Designing a nanobody against ThiS

The starting design is a 126-residue nanobody, modelled lying across the strands and neighbouring loops of its target, the thiamine biosynthesis protein ThiS from Chloroflexota. All structures and binding effects here are computed rather than measured, and may be mistaken.

Target sequence: MIRLVVNGKDIEMNEGTSVNDLIESYNLDTKFIAVGYNGDVIKKEDYQSTLLQDSDFVELVKPVGGG

Starting nanobody: QVQLVESGGGLVQAGDSLRLSCAASGRTDSILTMAWFRQAPGKEREFVAAIDWYDGSTYYADSVRGRFTISKDNAKNTVNLRMNSLKSEDTAIYYCAALALLYDDSGNAYGIKYYWGQGTQVTVSS

A model of the two together, with the target as the first chain:
Amino acid sequence: MIRLVVNGKDIEMNEGTSVNDLIESYNLDTKFIAVGYNGDVIKKEDYQSTLLQDSDFVELVKPVGGG
Amino acid sequence: QVQLVESGGGLVQAGDSLRLSCAASGRTDSILTMAWFRQAPGKEREFVAAIDWYDGSTYYADSVRGRFTISKDNAKNTVNLRMNSLKSEDTAIYYCAALALLYDDSGNAYGIKYYWGQGTQVTVSS
Repeated sequence: MIRLVVNGKDIEMNEGTSVNDLIESYNLDTKFIAVGYNGDVIKKEDYQSTLLQDSDFVELVKPVGGG
Repeated sequence: QVQLVESGGGLVQAGDSLRLSCAASGRTDSILTMAWFRQAPGKEREFVAAIDWYDGSTYYADSVRGRFTISKDNAKNTVNLRMNSLKSEDTAIYYCAALALLYDDSGNAYGIKYYWGQGTQVTVSS
């Protein structure tokens, strides 16, 4: 098990979980999400290959206008 | 478009306290989250603490939970990191970071970007 922060909440996940798996677990559409991973913005092409690690800091953001 | 300036680093003894500050300027209305990261020699940069810019919720890495406190001063667009019970393992360059929305010419958000400060050295001697 790994423990990390996602959108300001502590969560536990299995080792080997990808950023893509995380996005899917939140029922988010990868076409409309932006991902911050430990202070880096990562692109959709890297979601599957980016494996979550213990103590990671992840932010899942829908950049929508008009507020 | 967002500029960050850290201050407050220095050399202290184990068990001491230290307060870091990060002043934000520029398009601060675009900021979503302010955070502190640190990087010790020979190690990867690691998350320390974060604060939601608007609702003030705070989050901490396990290694600092209970010892460090992140807070914000809305009037001055600043974020502070109070570090208590410092250990030699806390020795690192501390970086302030801001996650911000990117806007197009019509005012629509279309992406995110991290902005970084220059870093401030914290050294904890035994």

Numbering runs sequentially along each chain, not by an antibody scheme. In the binder's third variable loop, CDR3, Leu99 rests against target Glu59, while Ile112 sits among target Ala34, Val41 and Val61. Binder Tyr114 covers target Gly36 and Gly39 through Val41, and hydrogen bonds to target Glu59. Binder Phe37, Phe47 and Ala50 gather around target Phe57, and framework residues Arg45, Asp62 and Arg65 form salt bridges with target Asp40, Arg3 and Asp10, respectively. Each mutant is made from and compared with the running best, initially this design.

How does changing binder leucine 99 to aspartate affect the favourability of binding? Prediction: it goes down sharply. The leucine lies against target Glu59, whereas the mutant cannot be placed reliably on the target. Putting a negative charge beside another is a likely cause.

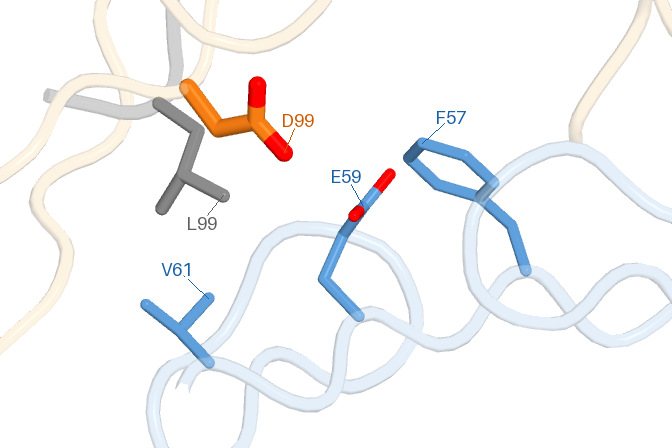
Leucine 99 to aspartate, with the old side chain gray, the new one orange, and target Phe57, Glu59 and Val61 blue. Here and below, any dashes link polar atoms that lie close in one sampled model; some don't hold up in repeat predictions, and the text doesn't count them.

Does changing its isoleucine 112 to glutamine make the binder less effective? Prediction: yes, far less effective. The isoleucine nestles among target Ala34, Val41 and Val61, and with glutamine no dependable bound arrangement emerges. A polar amide probably suits these oily neighbours poorly.

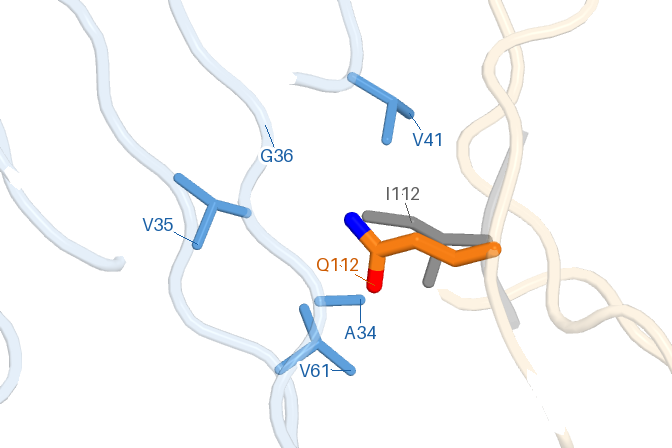
Isoleucine 112 to glutamine, with target Ala34, Val41 and Val61.

Is changing binder glycine 111 to valine bad news for binding? Prediction: yes, it's bad news. The glycine only grazes target Pro63, and the mutant's placement is uncertain, so contacts explain little. The loop may need glycine's small size or backbone freedom.

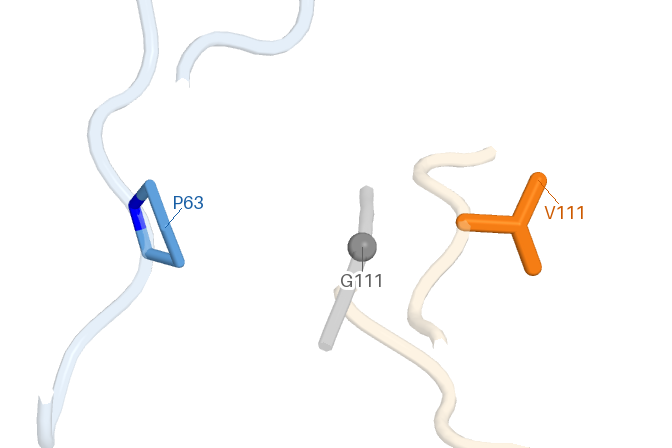
Glycine 111 to valine, with target Pro63.

After changing its tyrosine 59 to asparagine, how well does the nanobody bind? Prediction: probably better than before. In CDR2, the tyrosine leans on target Gly8, while asparagine hydrogen bonds to that glycine's backbone and touches target Val5. Elsewhere, binder Ile112 gains contact with target Val35, and binder Thr33 loses its hydrogen bond to target Glu59. A short amide seems better matched to the backbone here than a large ring. This mutant becomes the running best.

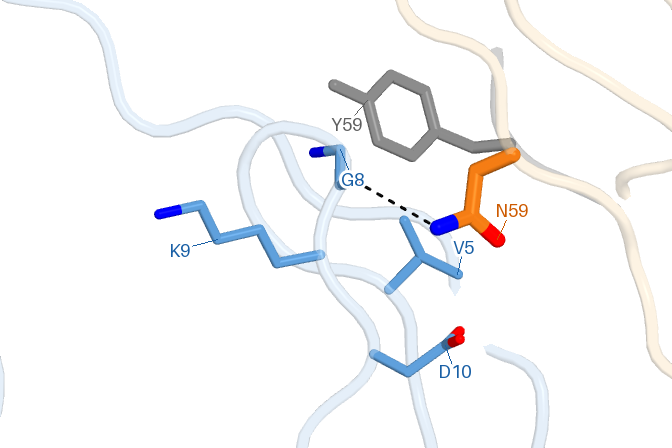
Tyrosine 59 to asparagine, with target Val5, Gly8 and Asp10.

What does changing binder alanine 109 to proline do to the favourability of binding? Prediction: it is essentially unaffected. Both side chains meet target Pro63 and Val64 from CDR3. Proline also reaches target Gly65, to no evident benefit, so alanine stays.

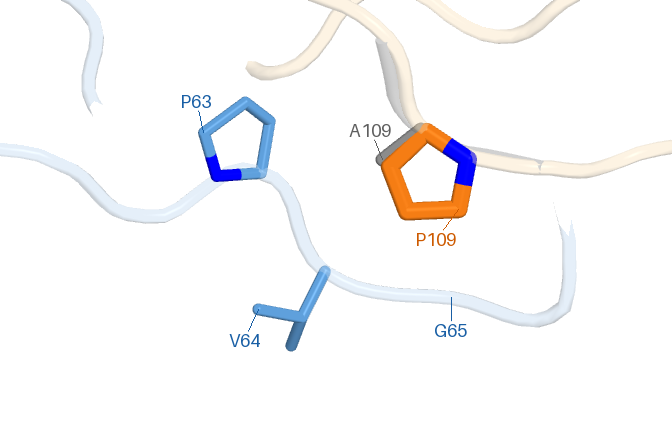
Alanine 109 to proline, with target Pro63, Val64 and Gly65.

Does changing its alanine 35 to proline make the binder less effective? Prediction: no, more effective. This CDR1 alanine has no consistent target contact, but proline settles against target Phe57, while binder Phe37 loses touch with it. Proline's nonpolar ring may suit the aromatic surface, and its rigidity could also help. The replacement joins Asn59 in the running best.

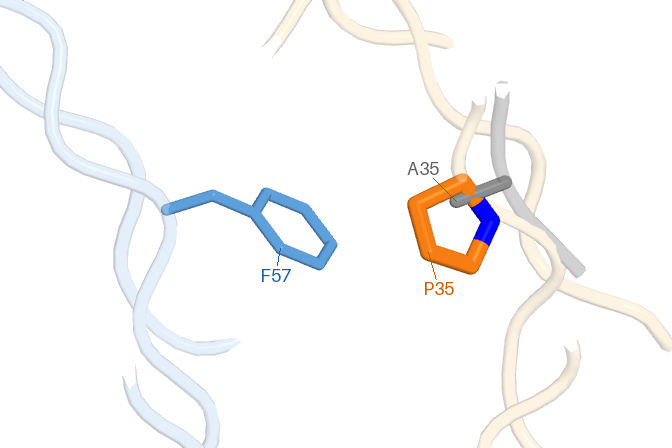
Alanine 35 to proline, with target Phe57.

Is changing binder isoleucine 112 to tyrosine bad news for binding? Prediction: yes, very bad news. Tyrosine keeps contact with target Ala34 and Val41 and hydrogen bonds to the former's backbone, but gives up target Val35 and Val61. Binder Ala109 also loses target Pro63. Gains elsewhere do not compensate: binder Thr33 and Tyr114 hydrogen bond to target Glu59, and binder Phe37 returns to target Phe57. The patch apparently prefers a compact, nonpolar shape.

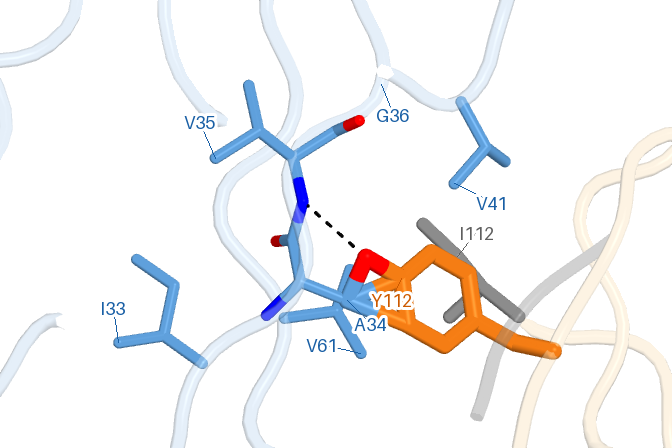
Isoleucine 112 to tyrosine, with target Ala34, Val35, Val41 and Val61.

After changing its lysine 113 to arginine, how well does the nanobody bind? Prediction: probably about as well as before. Either positively charged residue merely brushes target Val41 from CDR3, so little changes at the interface. Lysine stays.

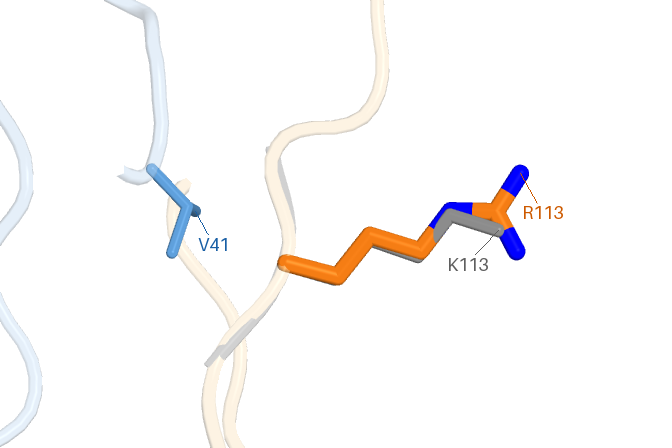
Lysine 113 to arginine, with target Val41.

How does changing binder isoleucine 112 to lysine affect the favourability of binding? Prediction: it drops steeply. Isoleucine fits against target Ala34, Val35, Val41 and Val61, whereas the mutant yields no trustworthy complex. Burying a charge there is presumably costly, consistent with the preference suggested by glutamine and tyrosine.

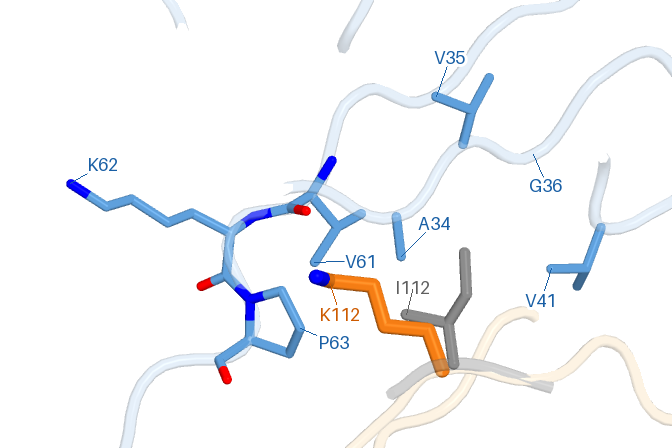
Isoleucine 112 to lysine, overlaid on the earlier design's pose, with target Ala34, Val35, Val41 and Val61.

Does changing its leucine 99 to tyrosine make the binder less effective? Prediction: yes, much less effective. Leucine touches target Glu59, while tyrosine also reaches target Gly36 and Val61 and hydrogen bonds to the target backbone at Gly36 and Glu59. Binder Thr33 and Tyr114 gain hydrogen bonds to that glutamate, though binder Ile112 loses target Val35. These richer contacts do not explain the decline. Perhaps the ring crowds a site that, given the aspartate result, favours a moderate, uncharged side chain.

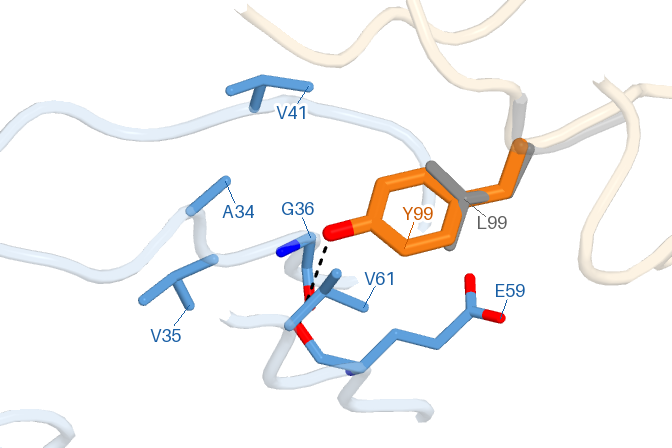
Leucine 99 to tyrosine, with target Gly36, Glu59 and Val61.

Is changing binder tyrosine 110 to phenylalanine bad news for binding? Prediction: no, neither good nor bad. At this CDR3 position, both residues only skim target Pro63, suggesting that the hydroxyl contributes little. Tyrosine is retained.

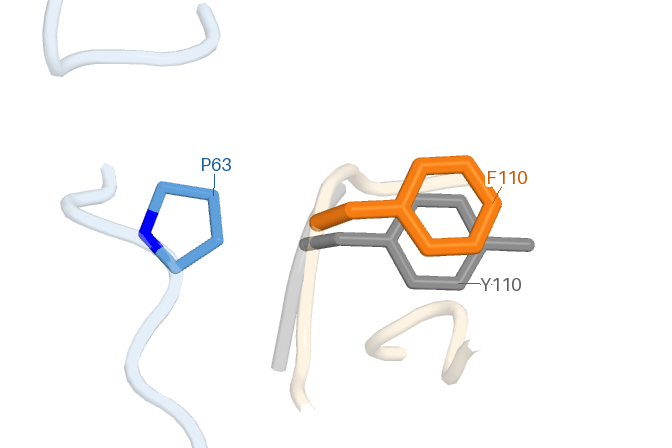
Tyrosine 110 to phenylalanine, with target Pro63.

After changing its asparagine 108 to threonine, how well does the nanobody bind? Prediction: probably much as before. Threonine turns a glancing CDR3 contact with target Gly65 into a firmer one, but this seems to matter little. Asparagine stays.

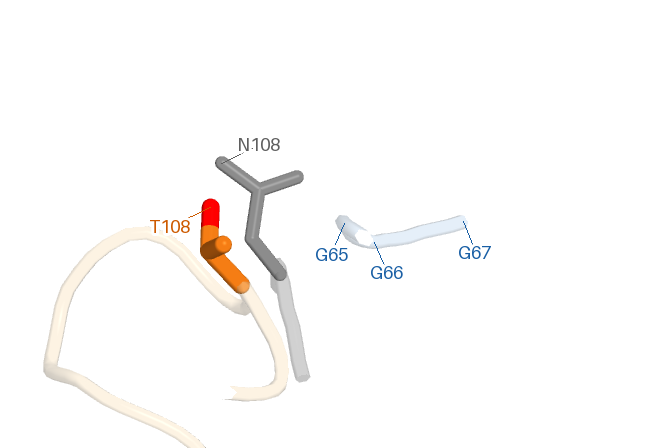
Asparagine 108 to threonine, with target Gly65, Gly66 and Gly67.

What does changing binder alanine 50 to valine do to the favourability of binding? Prediction: it goes up. Both residues meet target Phe57 from CDR2, but the larger valine plausibly fills the space more snugly. Binder Phe37 rejoins that ring, binder Thr33 recovers its hydrogen bond to target Glu59, and binder Asn59 gains one to target Asp10. Valine enters the running best alongside Pro35 and Asn59.

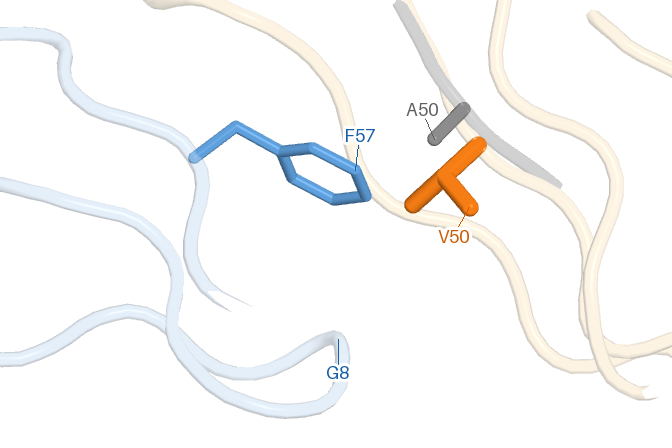
Alanine 50 to valine, with target Gly8 and Phe57.

Does changing its tyrosine 114 to leucine make the binder less effective? Prediction: yes, far less effective. Tyrosine spans target Gly36, Gly39, Asp40 and Val41 and hydrogen bonds to target Glu59. Leucine keeps only the contact with target Gly39, probably because it has neither a flat ring to lie over the glycines nor a hydroxyl to reach the glutamate.

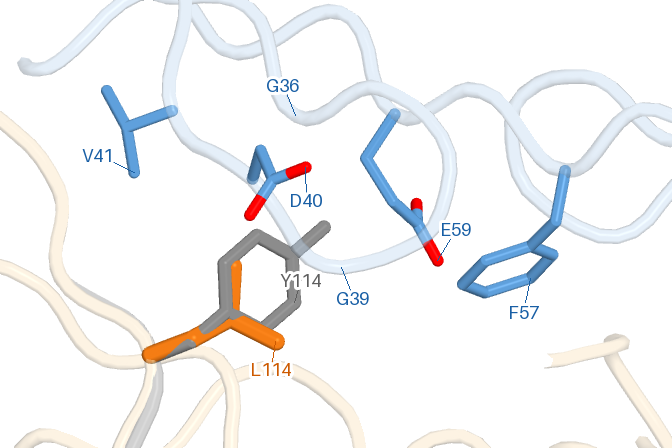
Tyrosine 114 to leucine, with target Gly36, Gly39, Asp40, Val41 and Glu59.

Is changing binder leucine 32 to isoleucine bad news for binding? Prediction: no, it's neither good nor bad. Both isomers rest on target Val61 from CDR1, and that nonpolar contact appears indifferent to where the side chain branches. Leucine remains.

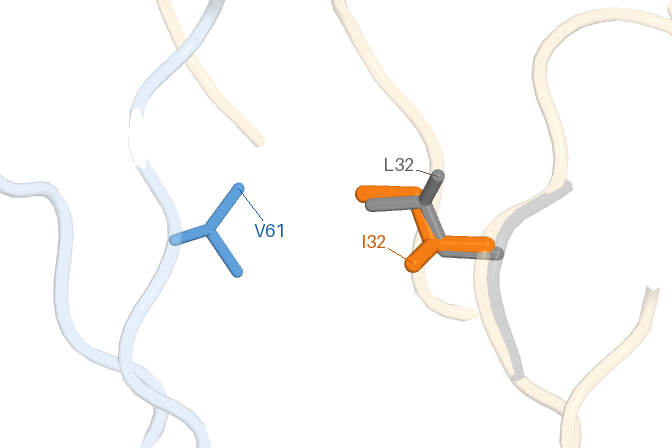
Leucine 32 to isoleucine, with target Val61.

After changing its leucine 101 to tyrosine, how well does the nanobody bind? Prediction: probably about equally well. The larger CDR3 side chain keeps leucine's contact with target Pro63 and adds target Val61, without a clear advantage. The replacement is not carried forward.

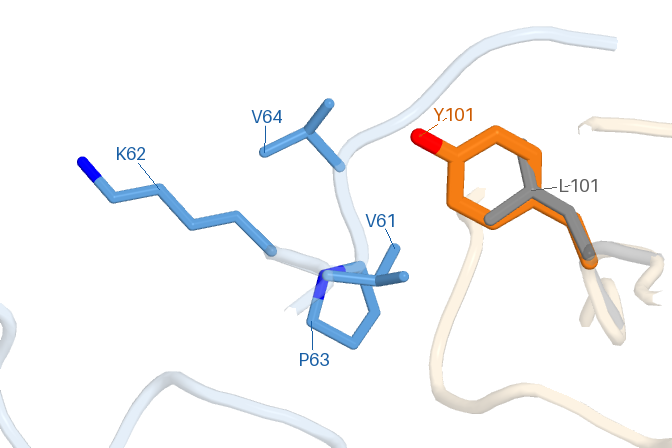
Leucine 101 to tyrosine, with target Val61 and Pro63.

How does changing binder tyrosine 114 to histidine affect the favourability of binding? Prediction: it goes down. Histidine touches target Gly39 and hydrogen bonds to its backbone, but loses target Gly36, Asp40 and Val41 and the bond to target Glu59. A flat, polar ring may preserve more of tyrosine's role than leucine does, yet it seems too short to span the site. Tyrosine stays.

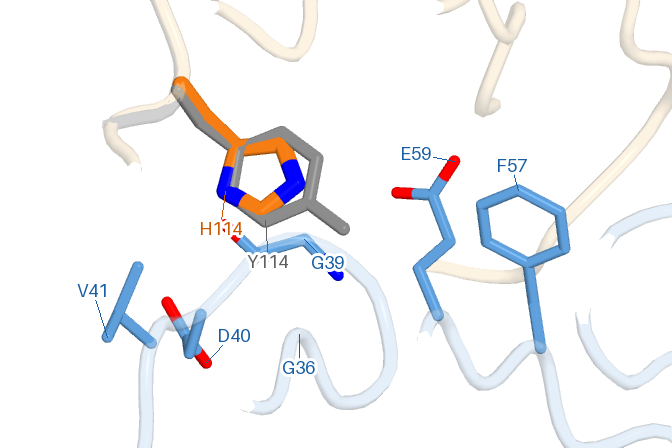
Tyrosine 114 to histidine, with target Gly36, Gly39, Asp40, Val41 and Glu59.

The best design overall combines alanine 35 to proline, alanine 50 to valine and tyrosine 59 to asparagine. It is predicted to bind far better than the starting nanobody, and its interface is modelled with confidence.

Final nanobody: QVQLVESGGGLVQAGDSLRLSCAASGRTDSILTMPWFRQAPGKEREFVAVIDWYDGSTNYADSVRGRFTISKDNAKNTVNLRMNSLKSEDTAIYYCAALALLYDDSGNAYGIKYYWGQGTQVTVSS

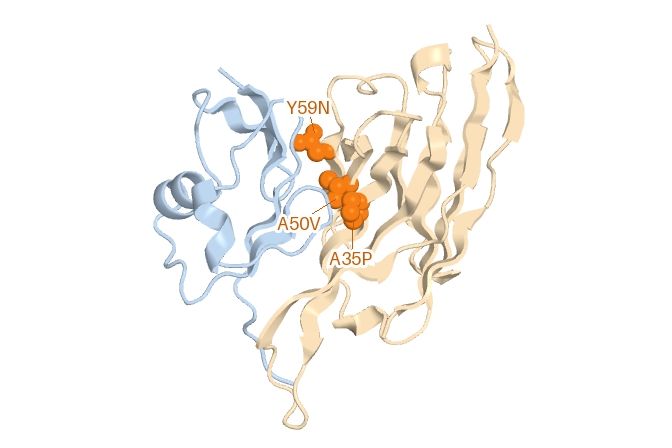
The whole final complex, with the target pale blue, the binder pale orange and the side chains that differ from the start as orange spheres.

The predictions favour a binder that keeps Leu99, Ile112 and Tyr114 as its CDR3 core. That means a medium-sized, uncharged side chain beside target Glu59, a branched hydrophobic one in the target's alanine and valine patch, and an aromatic ring over target Gly36 and Gly39 whose hydroxyl reaches the glutamate. They also favour modest nonpolar bulk around target Phe57, supplied by binder Pro35 and Val50, and a short hydrogen-bonding side chain at binder position 59, facing target Gly8 and Asp10. The framework salt bridges persist, though their importance is untested.

The replacements tried at binder positions 32, 101, 108, 109, 110 and 113 make little predicted difference. What the predictions discourage in the binder is negative charge or a large ring at 99, a polar, charged or bulky residue at 112, a shorter side chain at 114, and valine in place of Gly111. At the core of this interface, fit appears to count for more than extra hydrogen bonds.